# Minibinder mutations against a Microvirga LysR-type HTH protein

The target is the HTH lysR-type domain-containing protein from Microvirga.

Target sequence: MNLPDWTTLRIFLAAIECGSVTRASEKCGIAVSAAAKRIQDLETELGVQLLTRGARGVTPTAAGELLARHARTMFAFGARLGEDLRAVNGFKGSAHHDRFFSA

Starting minibinder: PSEEFKELKKQIEDAIKKVEAYKKNITDDGEDLKFAALDKAALLEVKVEKSKLSKEEKKELKDLIKELLKEIKEFKKLIEEAKQ

Computed backbone of the complex, before any changes:
Amino acid sequence: MNLPDWTTLRIFLAAIECGSVTRASEKCGIAVSAAAKRIQDLETELGVQLLTRGARGVTPTAAGELLARHARTMFAFGARLGEDLRAVNGFKGSAHHDRFFSA
Amino acid sequence: PSEEFKELKKQIEDAIKKVEAYKKNITDDGEDLKFAALDKAALLEVKVEKSKLSKEEKKELKDLIKELLKEIKEFKKLIEEAKQ
């Protein structure tokens, strides 16, 4: 099983939070058909349904809730990595003190 | 026509009928119904694209989905008018 890409996970999380794939696509700045395809392809690759689609929108299945929890952790780690790398780029001599004390 | 064609056509036609019913009686949850209908249209579009149907059969179903999207656009306009 290949690891899902970040764009698809971001769209998936947005769909859960918004209750709609269409609203998620608007938030993420992609066509709704592309968002729907990415989620459908993800479900196919994983062999499970991640969303239940009803008259009032979408909600996660049990598998969808599990994926969402892990995806949030992955995005939190990615955000931490980006902050750490920016701190390295901002390091110029005495900036050491700012890195350790400005957090 | 194949069973897959008949099944997809029925799903699209049922979605159209639901939106037509929504248009006749605008409710407080119209925005949610609109987004759910758009989600259904997008799902049906993906199903048609991934189907084993001929190009001619896919074109017919895609044209029917365009009709669904037109109905949803009219529904959206009615929702906006009802808020005035």
């Amino acid at each position: 099983m290949n690891l899902p890409d970040w764009t698809t996970l971001r769209i998936f999380l947005a769909a859960i939070e918004c209750g709609s794939v269409t609203r998620a696509s608007e938030k993420c700045g992609i066509a709704v058909s592309a968002a729907a395809k990415r989620i459908q392809d993800l479900e196919t690759e994983l062999g499970v349904q991640l969303l239940t689609r009803g008259a009032r929108g979408v909600t996660p299945t049990a598998a969808g809730e599990l994926l969402a929890r892990h995806a949030r952790t992955m995005f939190a780690f990615g955000a931490r990595l980006g902050e750490d790398l920016r701190a390295v780029n901002g390091f110029k001599g005495s900036a050491h003190h700012d890195r350790f004390f400005s957090a | 026509p194949s069973e897959e064609f008949k099944e997809l056509k029925k799903q699209i036609e049922d979605a159209i009928k639901k939106v037509e019913a929504y248009k006749k009686n605008i409710t407080d949850d119209g925005e949610d119904l609109k987004f759910a209908a758009l989600d259904k249209a997008a799902l049906l579009e993906v199903k048609v694209e991934k189907s084993k149907l001929s190009k001619e059969e896919k074109k017919e179903l895609k044209d029917l989905i365009k009709e669904l999207l037109k109905e949803i656009k009219e529904f959206k306009k009615l929702i906006e008018e009802a808020k005035q």

All structures and binding effects described here are computed, not measured.

## 1. E45Y

Binder Glu45, in helix 2, only grazes target Ser33. The predicted verdict on E45Y is a greatly impaired binder. The variant has no reliable bound pose, and the faint original contact does not explain so large a loss.

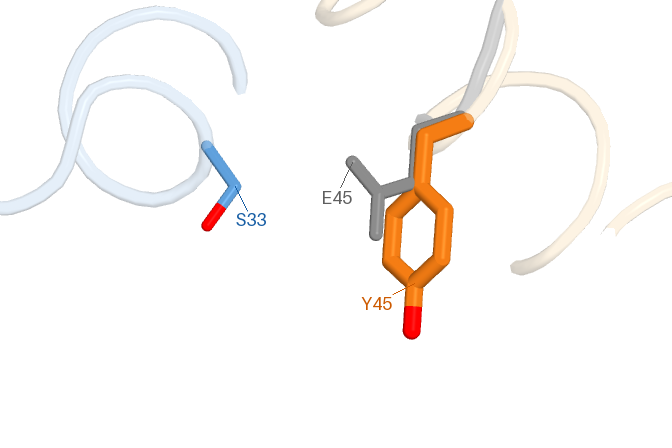
E45Y laid onto the earlier design's pose near target Ser33, with the old side chain gray, the new one orange and target residues blue. Throughout, dashed lines are the polar contacts of just the one model drawn; some don't hold up in repeat predictions, and the text doesn't count them.

## 2. V46Q

Binder Val46, in helix 2, rests against target Ala36, Lys37 and Gln40. Calculations indicate that V46Q strongly disfavors complex formation. No convincing arrangement emerges, perhaps because the longer, polar glutamine fits poorly where a compact hydrophobic group meets the target helix.

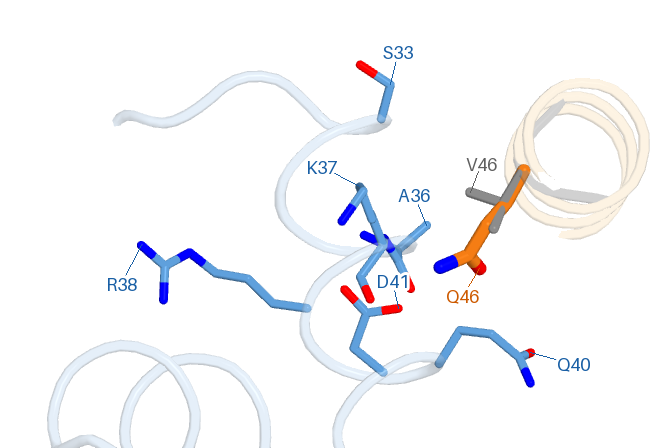
V46Q laid onto the earlier pose, with target residues including Ala36, Lys37 and Gln40.

## 3. E31N

Binder Glu31, early in helix 2, brushes target Arg23. E31N is predicted to leave binding about unchanged and is not kept. Asn31 makes no lasting contact, and binder Val46 loses its packing against target Gln40. The charge at position 31 appears to contribute little.

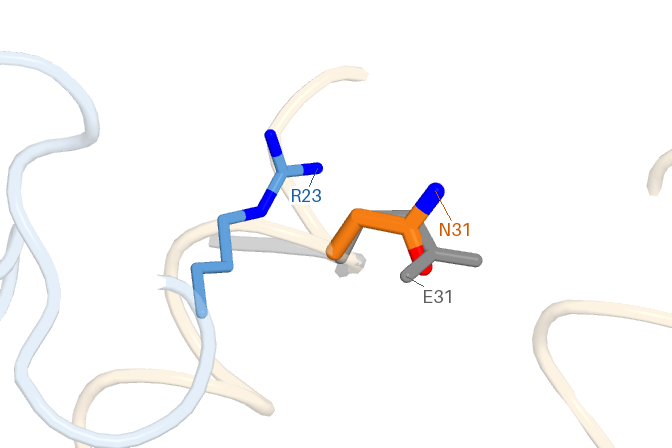
E31N beside target Arg23.

## 4. E45F

This mutation puts phenylalanine in place of binder Glu45, which skims target Ser33. E45F pushes predicted binding sharply downward, and the pose is uncertain. Since tyrosine fares similarly, the position may tolerate neither a large ring nor loss of its charge, though the contacts do not show which matters.

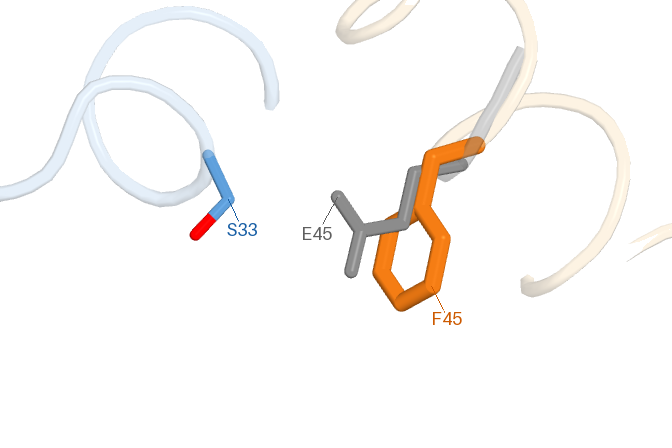
E45F beside target Ser33.

## 5. D39K

Binder Asp39, in helix 2, hydrogen-bonds to target Ser20 and Thr22 and to the backbone of Val21 and Thr22, while lying against Ser20 and Val21. With D39K, modelled target engagement falls far below that of the best design so far. The binder cannot be placed with confidence. A carboxylate suits the hydroxyls and exposed backbone NH groups at the start of a helix, and lysine, which cannot accept their hydrogen bonds, probably dismantles this anchor.

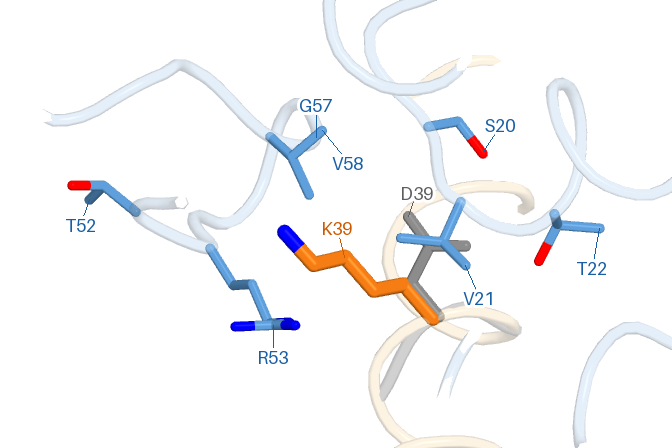
D39K laid onto the earlier pose, with target residues including Ser20, Val21 and Thr22.

## 6. K50F

Binder Lys50, late in helix 2, forms a salt bridge with target Asp41. Owing to K50F, the complex is expected to weaken greatly. No dependable pose is found. Either the missing charge or the added ring could be responsible, and this variant alone cannot separate them.

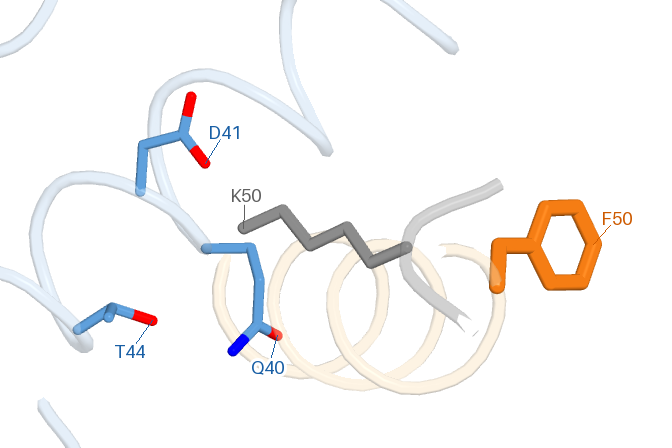
K50F laid onto the earlier pose near target Gln40, Asp41 and Thr44.

## 7. A36D

Binder Ala36, in helix 2, lightly contacts the target loop from Gly54 to Gly57. The A36D variant is computed to be a much poorer binder. Its position on the target is unresolved. A carboxylate so near the loop backbone may be crowded, or may lose water without gaining a partner.

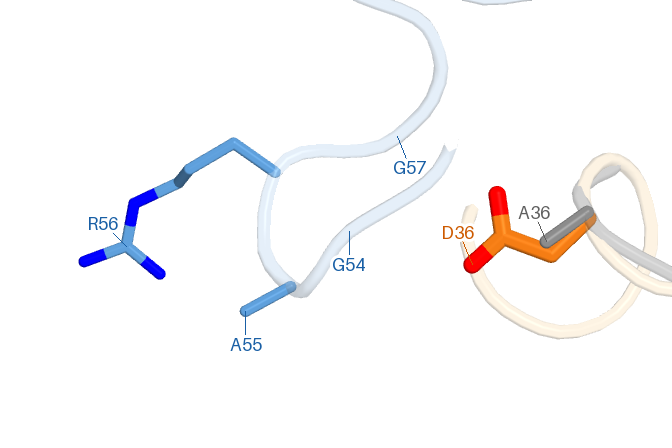
A36D beside target Gly54, Ala55, Arg56 and Gly57.

## 8. A36L

Here leucine replaces binder Ala36 at its slight contact with the same target loop. According to the calculations, A36L heavily disfavors association. Again there is no trustworthy pose. That charged and hydrophobic replacements fare alike suggests there is room only for a small side chain.

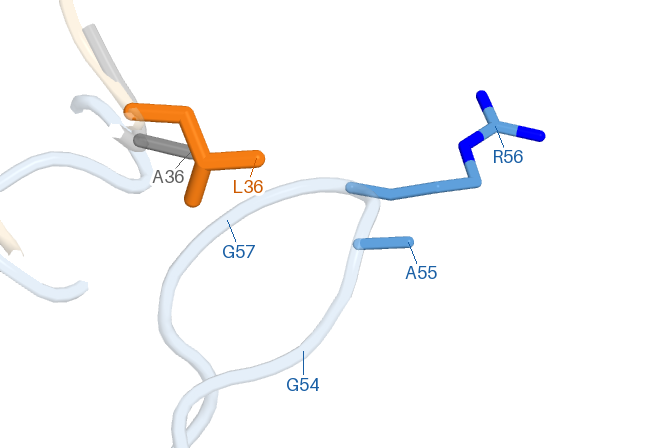
A36L beside target residues Gly54 to Gly57.

## 9. F35Y

Binder Phe35, in helix 2, lies against target Thr22 and Arg23. F35Y strengthens predicted binding and is carried forward into the best design so far. Tyr35 retains that packing and adds a hydrogen bond to target Glu26. The gain likely comes from the hydroxyl reaching an acceptor while the ring continues its old job.

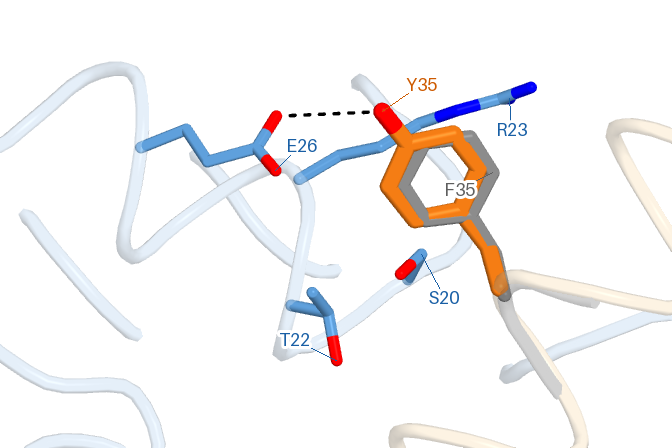
F35Y with target Ser20, Thr22, Arg23 and Glu26.

## 10. K50Y

In the design carrying F35Y, tyrosine replaces binder Lys50, the salt-bridge partner of target Asp41. K50Y drives computed binding steeply down. Tyr50 leans on target Gln40 and hydrogen-bonds to Asp41, so it is not short of contacts. As with phenylalanine, the cost may lie in aromatic bulk or lost charge.

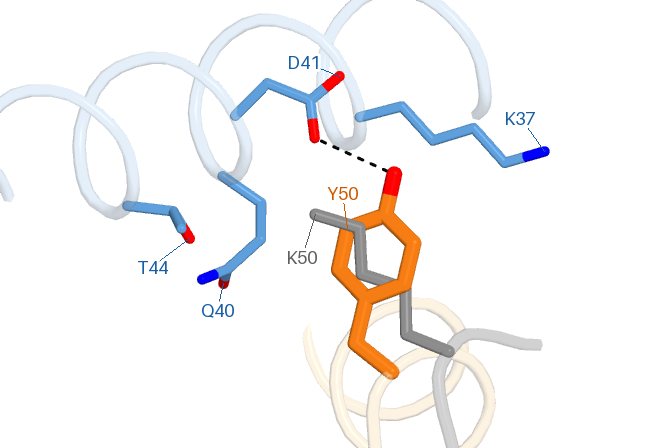
K50Y with target Lys37, Gln40, Asp41 and Thr44.

## 11. K50N

Binder Lys50, still paired with target Asp41, now becomes a short, neutral asparagine. Predicted engagement with K50N is comparable to that of the best design so far, which keeps its lysine. Asn50 makes only glancing contact with target Lys37 and Asp41. The salt bridge thus seems dispensable, pointing to the rings as the problem in K50F and K50Y.

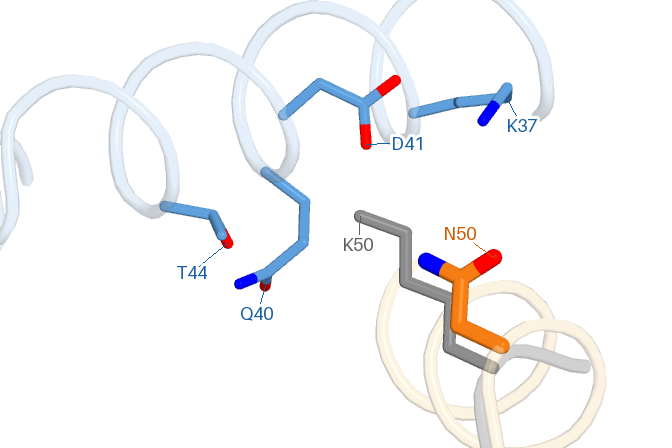
K50N with target Lys37, Gln40, Asp41 and Thr44.

## 12. L43F

In the best design so far, binder Leu43 in helix 2 only just reaches target Gln40 and Arg53. With L43F, the modelled complex strengthens greatly, and the mutation is kept alongside F35Y. Phe43 nestles against target Val21, Ala36, Ile39 and Arg53. Its broad ring probably fills a largely hydrophobic hollow that leucine leaves partly empty.

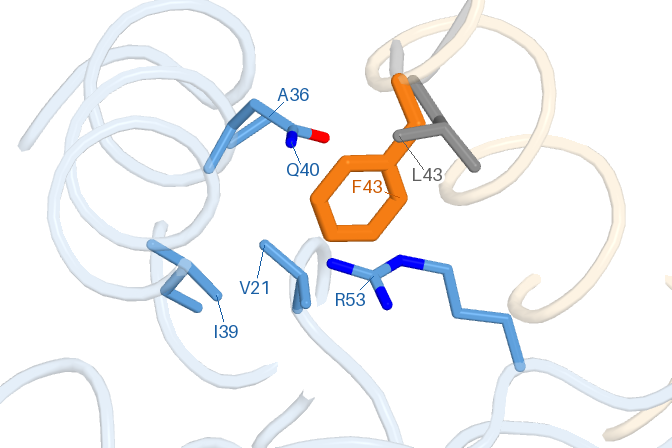
L43F among target Val21, Ala36, Ile39, Gln40 and Arg53.

## 13. F43E

Glutamate replaces binder Phe43, whose ring contacts target Val21, Ala36, Ile39 and Arg53. The prediction for F43E is a severely impaired binder. The ring's packing gives way to a backbone hydrogen bond with target Gln40, and binder Ala36 no longer rests on target Arg56. A charged group is presumably a poor match for this nonpolar patch.

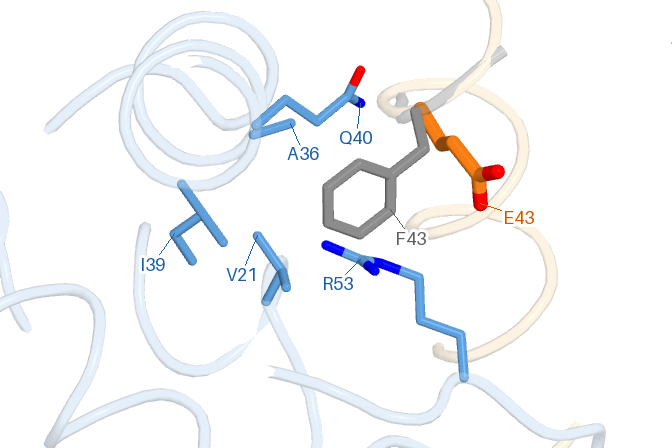
F43E among target Val21, Ala36, Ile39, Gln40 and Arg53.

## 14. K52N

Binder Lys52 sits in the loop after helix 2, without persistent target contact. Calculations indicate that K52N is roughly neutral toward complex formation, and it is not adopted. Asn52 also stays clear of the target, which likely explains the result.

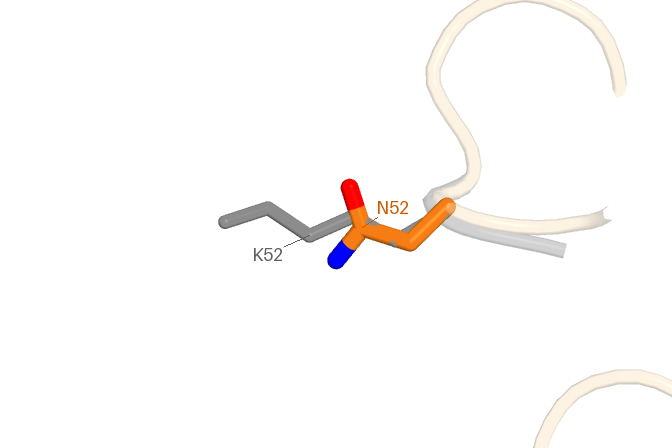
K52N, with no target residue near enough to draw.

## 15. L53A

Binder Leu53, in the same loop, has no stable partner on the target. L53A leaves expected binding essentially as it was, so leucine stays. Ala53 gains no contact, consistent with this loop lying outside the interface.

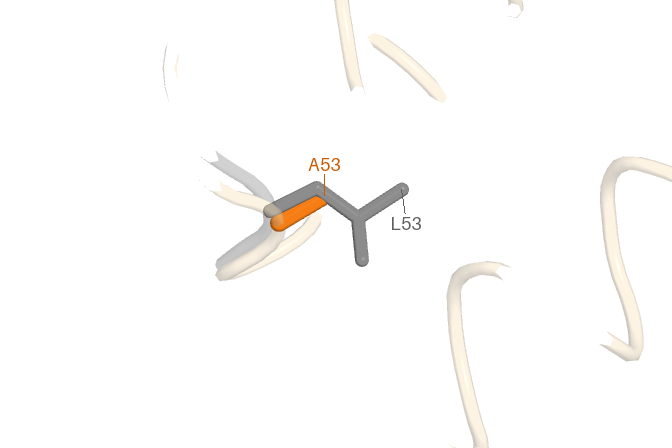
L53A, with no target residue close enough to show.

## 16. Y35L

Binder Tyr35 lies against target Thr22 and Arg23 and hydrogen-bonds to Glu26. Y35L pushes predicted binding downward. Leu35 keeps the packing but cannot make the hydrogen bond. The salt bridge from binder Asp32 to target Arg23 and the hydrogen bond from binder Asp39 to target Ser20 also disappear, although binder Ala42 gains contact with target Val32. Tyrosine may therefore help hold neighboring polar interactions in place.

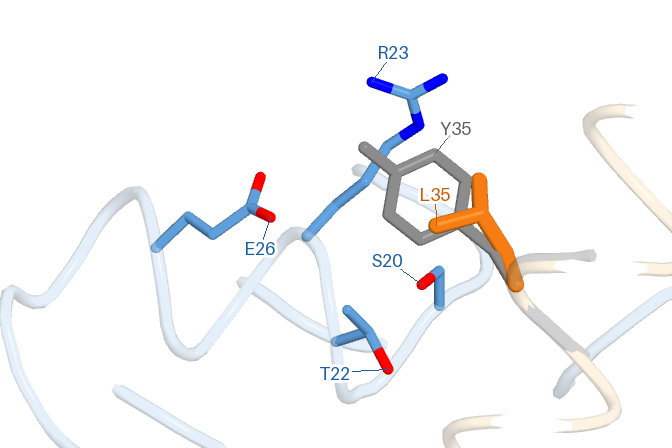
Y35L with target Ser20, Thr22, Arg23 and Glu26.

## 17. F43M

Methionine replaces binder Phe43 in its seat against target Val21, Ala36, Ile39 and Arg53. Computed engagement with F43M is much reduced relative to the best design so far. Met43 merely skims target Ala36, Gln40 and Arg53, and new packing of binder Tyr35 against target Glu26 does not compensate. Together with leucine and glutamate, this suggests that the site needs the ring's shape as well as its hydrophobicity.

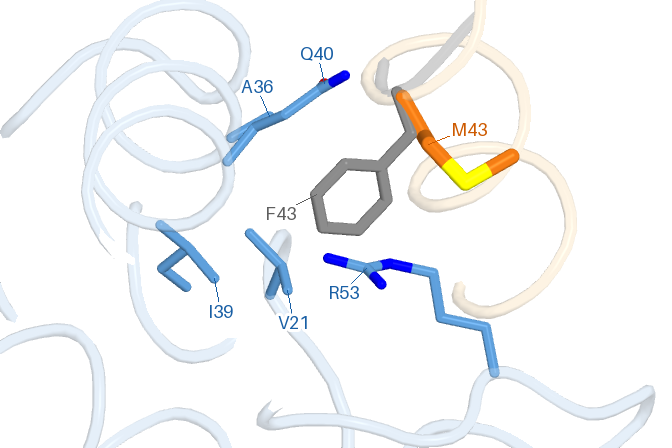
F43M among target Val21, Ala36, Ile39, Gln40 and Arg53.

## Final design

The best design overall is F35Y+L43F, which has a confidently modelled interface and is predicted to bind far better than the starting minibinder.

Final sequence: PSEEFKELKKQIEDAIKKVEAYKKNITDDGEDLKYAALDKAAFLEVKVEKSKLSKEEKKELKDLIKELLKEIKEFKKLIEEAKQ

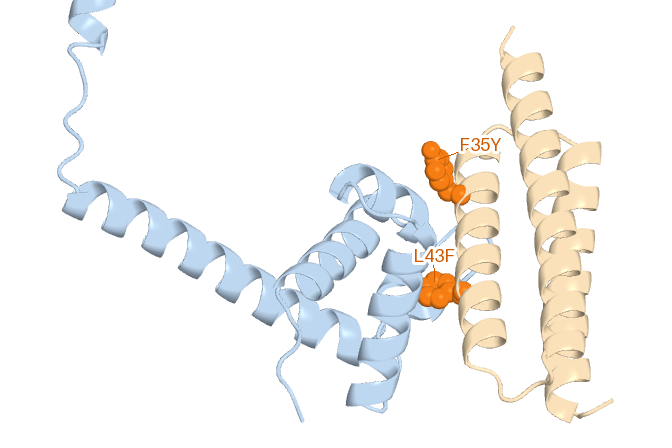
The final complex, with the target pale blue, the binder pale orange and the F35Y+L43F side chains as orange spheres.

## What this target wants from a binder

The predictions favor a helix that combines a polar anchor with well-fitted hydrophobic packing. Binder position 39 is best left as aspartate, accepting hydrogen bonds around target Ser20 to Thr22. Position 43 favors phenylalanine against target Val21, Ala36, Ile39 and Arg53. Position 35 favors tyrosine, whose ring covers target Thr22 and Arg23 while its hydroxyl reaches Glu26. Compact side chains suit binder Ala36, beside target Arg56, and binder Val46, against the target helix.

Around this core, binder Leu38 contacts target Thr22, and binder Asp29 and Asp32 form salt bridges with target Arg56 and Arg23 respectively, though no variant tests these positions. Binder position 50 accepts lysine or asparagine, and the mutations tried at 31, 52 and 53 matter little.

On the binder, the predictions argue against aromatic rings at 45 or 50, larger residues at 36, glutamine at 46, charge reversal at 39, and giving up the ring at 35 or 43.